Side-chain substitutions in a minibinder for the ADAMTS20 GON domain

The target was the GON domain of human ADAMTS20 (a disintegrin and metalloproteinase with thrombospondin motifs 20): SFTTCKEIQVKNHIRKDGDYYLNIKGRIIKIYCADMYLENPKEYLTLVQGEENFSEVYGFRLKNPYQCPFNGSRREDCECDNGHLAAGYTVFSKIRIDLTSMQIKTTDLLFSKTIFGNAVPFATAGDCYSAFRCPQGQFSINLSGTGMKISSTAKWLTQGSYTSVSIRRSEDGTRFFGKCGGYCGKCLPHMTTGLPIQVI

The starting design was a 90-residue minibinder: MIKEKAVKYLKEKLGVDMSKEPNPKYVLEKDGSDVYLPFELGGYTALIVKPDPQESPNGKKRTDYIVFFDENEEIKNVFILEVDKNFRRR

Predicted starting complex, target first:
Amino acid sequence: SFTTCKEIQVKNHIRKDGDYYLNIKGRIIKIYCADMYLENPKEYLTLVQGEENFSEVYGFRLKNPYQCPFNGSRREDCECDNGHLAAGYTVFSKIRIDLTSMQIKTTDLLFSKTIFGNAVPFATAGDCYSAFRCPQGQFSINLSGTGMKISSTAKWLTQGSYTSVSIRRSEDGTRFFGKCGGYCGKCLPHMTTGLPIQVI
Amino acid sequence: MIKEKAVKYLKEKLGVDMSKEPNPKYVLEKDGSDVYLPFELGGYTALIVKPDPQESPNGKKRTDYIVFFDENEEIKNVFILEVDKNFRRR
Repeated sequence: SFTTCKEIQVKNHIRKDGDYYLNIKGRIIKIYCADMYLENPKEYLTLVQGEENFSEVYGFRLKNPYQCPFNGSRREDCECDNGHLAAGYTVFSKIRIDLTSMQIKTTDLLFSKTIFGNAVPFATAGDCYSAFRCPQGQFSINLSGTGMKISSTAKWLTQGSYTSVSIRRSEDGTRFFGKCGGYCGKCLPHMTTGLPIQVI
Repeated sequence: MIKEKAVKYLKEKLGVDMSKEPNPKYVLEKDGSDVYLPFELGGYTALIVKPDPQESPNGKKRTDYIVFFDENEEIKNVFILEVDKNFRRR
């Protein structure tokens, strides 16, 4: 069995992008090999759950910000003072994996689609001008069906003023949902731990 | 009792000993709140277990647990909720 896209490229003389089965830490995982025509192909994990994998920076004020969670209705007609230029909503169909470090490369956006605004990295969310008890930025991760999970050692960094961040994760490490915001709050994977990934 | 099942599970599987918490909180959620899941909670009861729910004037970091039960009151899924609040202006 082969362990990287490069190994397939070299040993089987294959230079075509596509899906291949790699032996990752003793498990056979379907990996999309990109840039197979180049010297250094890249490994991507296809997200079976598709659009359930998204990142959002919310750029509008809440209608009733102090009545969260139930009455903090979003406003699409009233931009945040300083947050609207950073606002965006990105969905992910595949994510890049560094198989040497076993890390998700959250800023590799090759197989993402930004629905509106600015591209937002994987596992990242934020807002501006929510009440500190009603963060509006959301990210969602669903690795179900991929054969992989995020390590329990993963940590998120909280940035901003009067922040409120909550990150829910499933016990099996395949599902994460973050609500990140506050006055102007943001969450992203902690730079020292990154976003480590494992086989199930 | 679902509370007793949740407490036992947390201790045995996650190493969380609720008997050591002086003022824990338990919140029952029956259905339909997308606040905790982007996906529907339909058909499941959730018990939110808060070992240390108190907040200070400057903020709070805490871990809560969301325990989902099927219609037979058996644990279906458990989620870990990491909360980080900072009440100070930058």

The site centred on the target strand running from Ser164 to Ser170, which carried Arg168 and Arg169 and led into a loop at Glu171. Nearby lay the target's Arg175, Phe177 and Lys179. The binder's fifth strand paired with the site through backbone hydrogen bonds, its loop at residues 36 to 39 lay across Arg168, Arg175 and Phe177, and its first helix reached Glu171.

All structures, gains, losses and neutral effects described here were computational estimates, not measurements. Each variant was made from, and compared with, the best design so far, called the reference.

1. The predicted consequence of isoleucine in place of Leu37 was a large loss in complex formation. In the binder's loop, leucine had rested against the target's Arg168. Isoleucine branches closer to the backbone and may have fitted the loop poorly, but the variant could not be placed reliably on the target, so no contacts could support that idea.

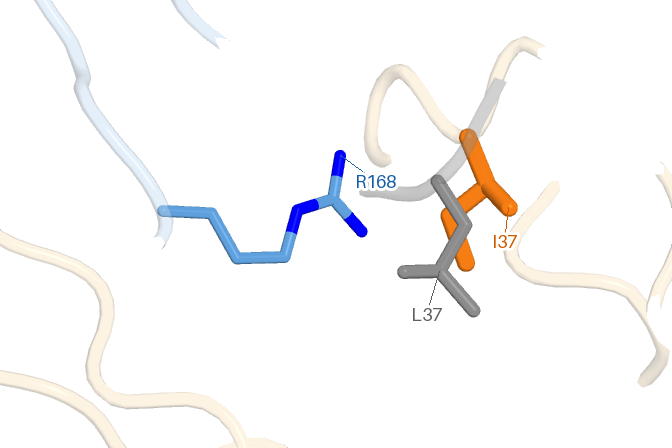
Isoleucine (orange) in place of the binder's Leu37 (gray), with the target's Arg168 in blue. Only one of the repeated predictions is pictured each time, with dashes for its possible hydrogen bonds; the description keeps to bonds found in a majority of the models.

2. With histidine in place of Phe39, the computed verdict was severe impairment of binding. This loop phenylalanine had lain against the target's Arg175, where a smaller, more polar ring might pack less well. The variant's position was too uncertain to show what histidine did.

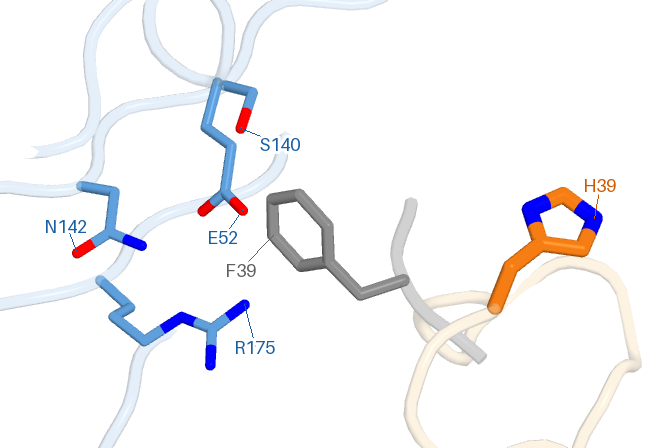
Histidine in place of Phe39, with the target's Glu52, Ser140, Asn142 and Arg175.

3. Once valine was put in place of Pro38, the modelled interaction was greatly undermined. Proline had touched the target's Phe177, and its ring may also have held the binder's loop in shape. No dependable complex emerged to test either explanation.

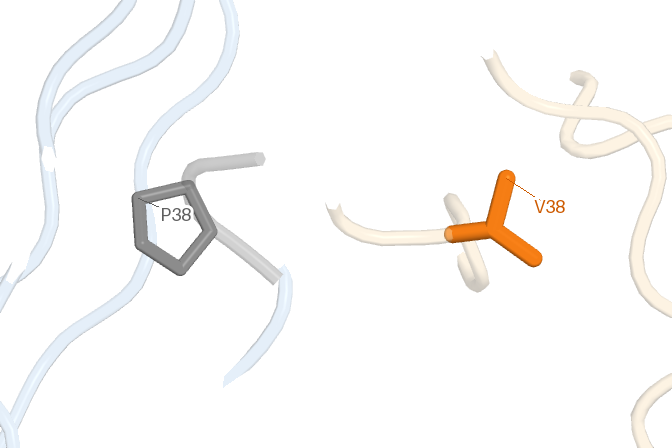
Valine in place of Pro38, with the earlier binder superimposed on the variant.

4. For the variant with lysine in place of Tyr36, binding was expected to be far weaker than the reference's. The backbone of this loop tyrosine had hydrogen-bonded to the target's Arg168. A positive charge was plausibly unwelcome beside that arginine, although the variant gave no trustworthy binding arrangement. The starting design remained the reference.

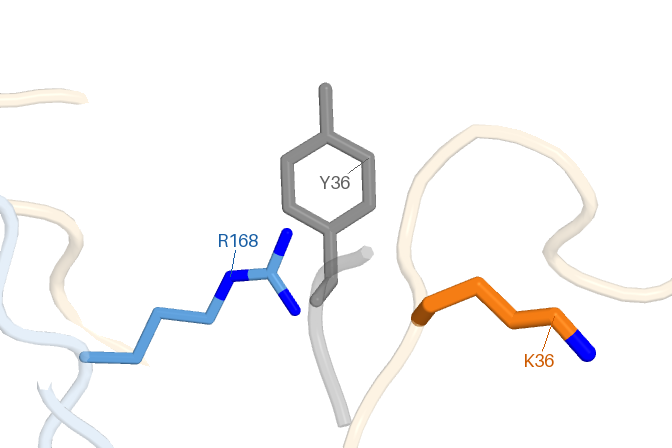
Lysine in place of Tyr36, with the earlier binder superimposed and the target's Arg168 shown.

5. The variant with glutamate in place of Leu81 was predicted to bind far better. From the binder's fifth strand, leucine had leaned on the target's Ser166 and Arg168. Glutamate stayed against Arg168, formed a salt bridge with it and hydrogen-bonded to Ser166, apparently satisfying polar groups that leucine could only cover. Elsewhere, the binder's Glu40 gained a salt bridge to the target's Arg175. This variant became the reference.

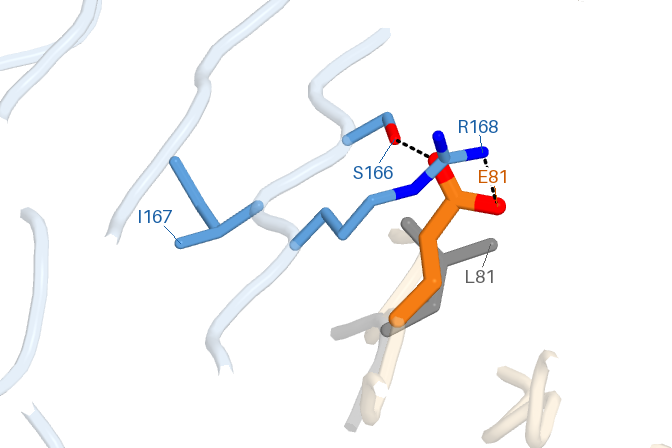
Glutamate in place of Leu81, with the target's Ser166, Ile167 and Arg168.

6. Glutamate in place of Arg88 made no appreciable difference to predicted complex formation. Both residues, in the binder's tail, made a backbone hydrogen bond to the target's Tyr162. Such a bond needs no particular side chain, which probably explained why reversing the charge was tolerated. Arg88 was retained.

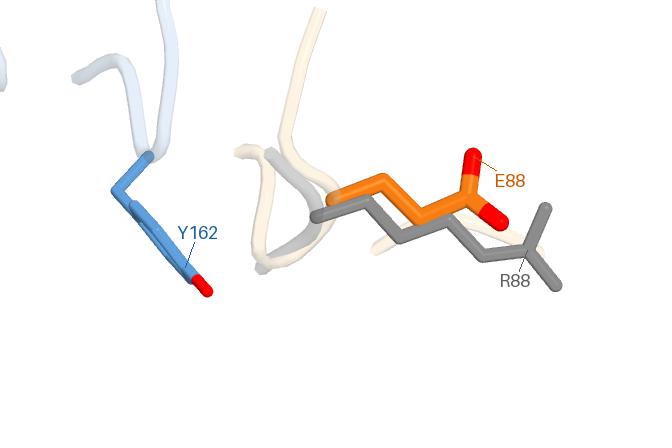
Glutamate in place of Arg88, with the target's Tyr162.

7. When aspartate was introduced in place of Tyr36, the computed verdict was improvement. In the reference, tyrosine had lain against the target's Arg168, Phe177 and Lys179. Aspartate instead formed a salt bridge with Lys179 and a backbone hydrogen bond to Arg168, while the binder's Phe39 settled against the target's Asn142, Arg175 and Phe176. Together with the lysine result, this suggested that the basic patch favored a negative charge here. Asp36 joined Glu81 in the reference.

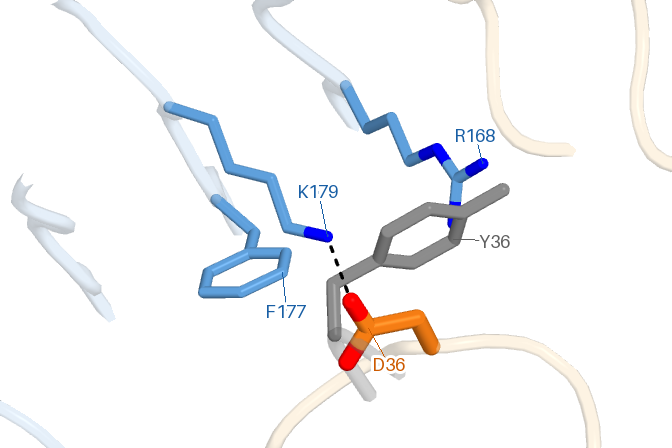
Aspartate in place of Tyr36, with the target's Arg168, Phe177 and Lys179.

8. Once valine was put in place of Pro38 in this newer reference, the modelled interaction was undermined. Valine kept proline's contact with the target's Phe177 and also reached Ser140, but the binder's Asp36 lost its hydrogen bond to Arg168, and Phe39 left the target's Asn142. Proline's value may therefore have lain in positioning its neighbours, and it was kept.

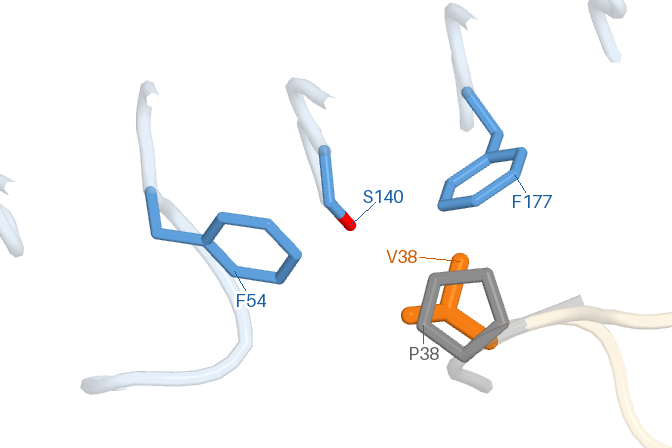
Valine in place of Pro38, with the target's Phe54, Ser140 and Phe177.

9. With asparagine in place of Ile80, binding was expected to be far weaker than the reference's. Both residues paired with the backbone of the target's Arg169 and packed against it, so these contacts did not explain the loss. Asparagine suits strands less well than isoleucine and may have unsettled the binder's fifth strand. The binder's Lys85 also came near the target's like-charged Arg133.

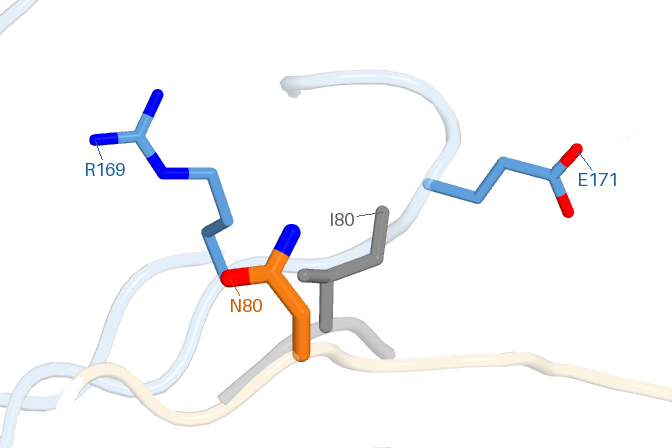
Asparagine in place of Ile80, with the target's Arg169 and Glu171.

10. The variant with valine in place of Arg89 was predicted to bind about as well. This tail arginine had touched the target's Ser161, whereas valine found no consistent partner, suggesting that the contact contributed little. The reference was unchanged.

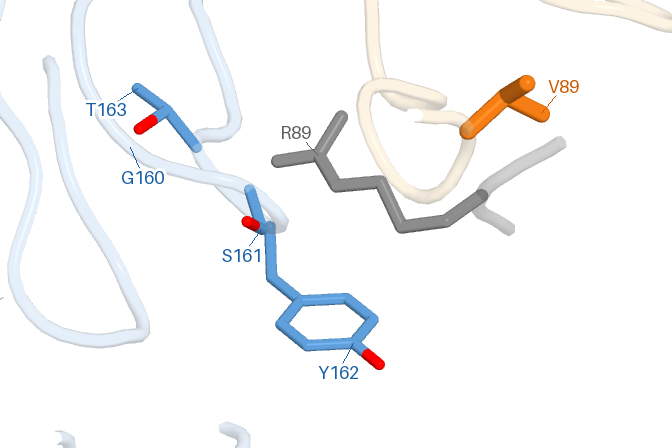
Valine in place of Arg89, with the target's Gly160, Ser161, Tyr162 and Thr163.

11. The computed consequence of glutamine in place of Glu81 was a large loss in complex formation. Glutamine still lay against the target's Arg168 and hydrogen-bonded to it, but the salt bridge and the bond to Ser166 were gone. Because the two side chains are nearly the same size, and neutral leucine had also done much worse, the charge seemed to be what mattered. Glu81 stayed.

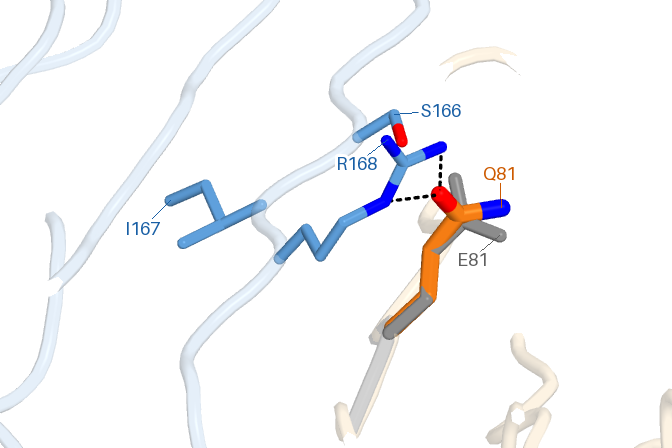
Glutamine in place of Glu81, with the target's Ser166, Ile167 and Arg168.

12. With arginine in place of Tyr9, the predicted verdict was impairment. From the binder's first helix, tyrosine had both hydrogen-bonded to and packed against the target's Glu171. Arginine offered a salt bridge instead, and the binder's Leu14 lost contact with Glu171. The charge pair apparently did not repay the lost packing.

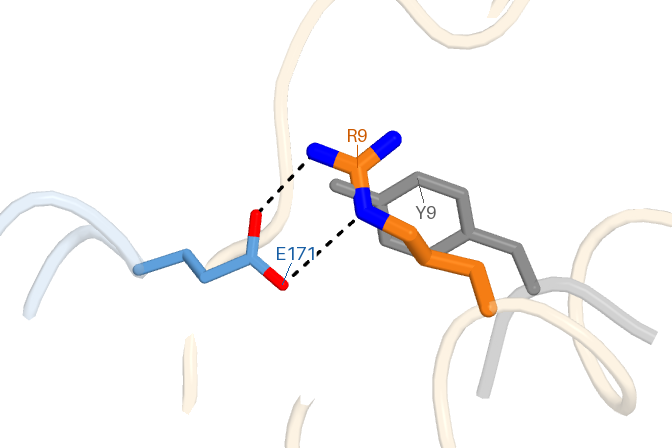
Arginine in place of Tyr9, with the target's Glu171.

13. Once phenylalanine was put in place of Val35, the modelled interaction was preserved at about the reference's level. This loop valine had only grazed the target's Arg168. Phenylalanine hydrogen-bonded to it through the backbone, so the ring itself seemed to add little, and it was not carried forward.

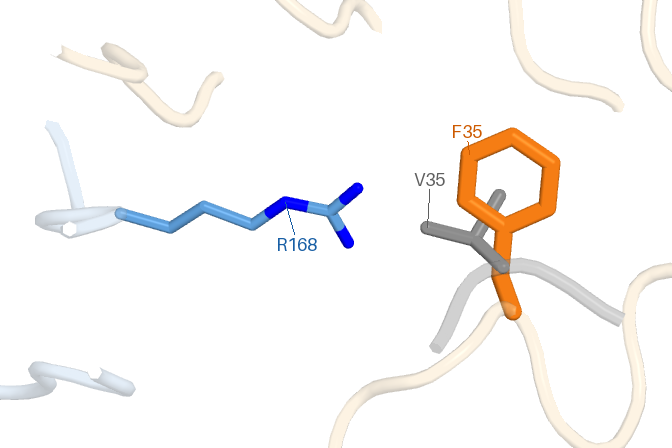
Phenylalanine in place of Val35, with the target's Arg168.

14. For the variant with asparagine in place of Tyr9, binding was expected to be weaker than the reference's. Asparagine scarcely reached the target's Glu171, giving up tyrosine's hydrogen bond and packing, and the binder's Phe39 also lost contacts. Read alongside the arginine result, this suggested that the position needed both reach and a packing surface.

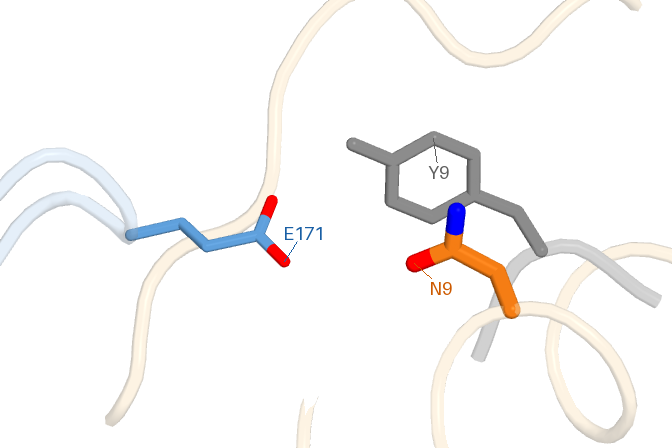
Asparagine in place of Tyr9, with the target's Glu171.

15. The variant with histidine in place of Leu14 was predicted to bind better. Leucine, on the first helix, had simply rested against the target's Glu171. Histidine kept that contact and added a hydrogen bond, with no changes elsewhere, so giving the glutamate another polar partner was the likely benefit. His14 entered the reference.

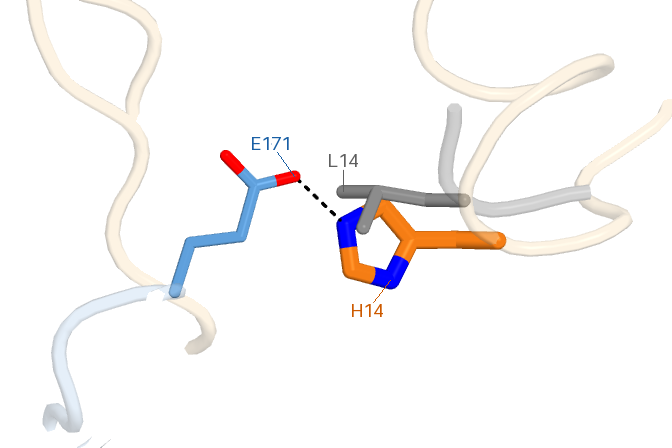
Histidine in place of Leu14, with the target's Glu171.

16. Tyrosine in place of His14 made essentially no difference to computed complex formation. It packed against and hydrogen-bonded to the target's Glu171 as histidine had, suggesting that either polar ring could serve. His14 was retained.

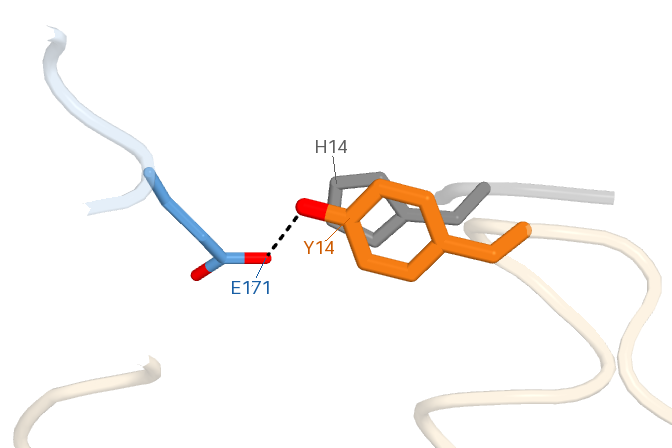
Tyrosine in place of His14, with the target's Glu171.

The best design carried His14, Asp36 and Glu81 and was predicted, with a confidently modelled interface, to bind far better than the start: MIKEKAVKYLKEKHGVDMSKEPNPKYVLEKDGSDVDLPFELGGYTALIVKPDPQESPNGKKRTDYIVFFDENEEIKNVFIEEVDKNFRRR

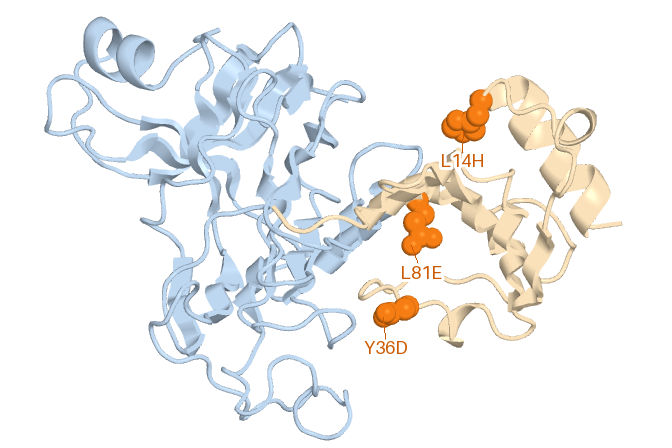
The final complex, with the target pale blue, the binder pale orange and its His14, Asp36 and Glu81 side chains as orange spheres.

For this target, the predictions favored a binder that paired a strand along the target's Thr163 to Glu171 and met its basic residues with acidic ones. Glutamate at binder position 81, facing Arg168 and Ser166, gave the largest gain, and aspartate at 36, facing Lys179, added to it. The target's Glu171 was best served by rings able to pack and hydrogen-bond: tyrosine at binder position 9, and histidine or tyrosine at 14.

The predictions also favored keeping the binder's Leu37, Pro38 and Phe39 over the target's Phe177 and its neighbours, and Ile80 in the pairing strand, while positions 35, 88 and 89 tolerated the substitutions tried. They argued against a neutral side chain at 81, lysine at 36, arginine or asparagine at 9, branching next to the backbone at 37 or 38, and more polar replacements at 39 or 80.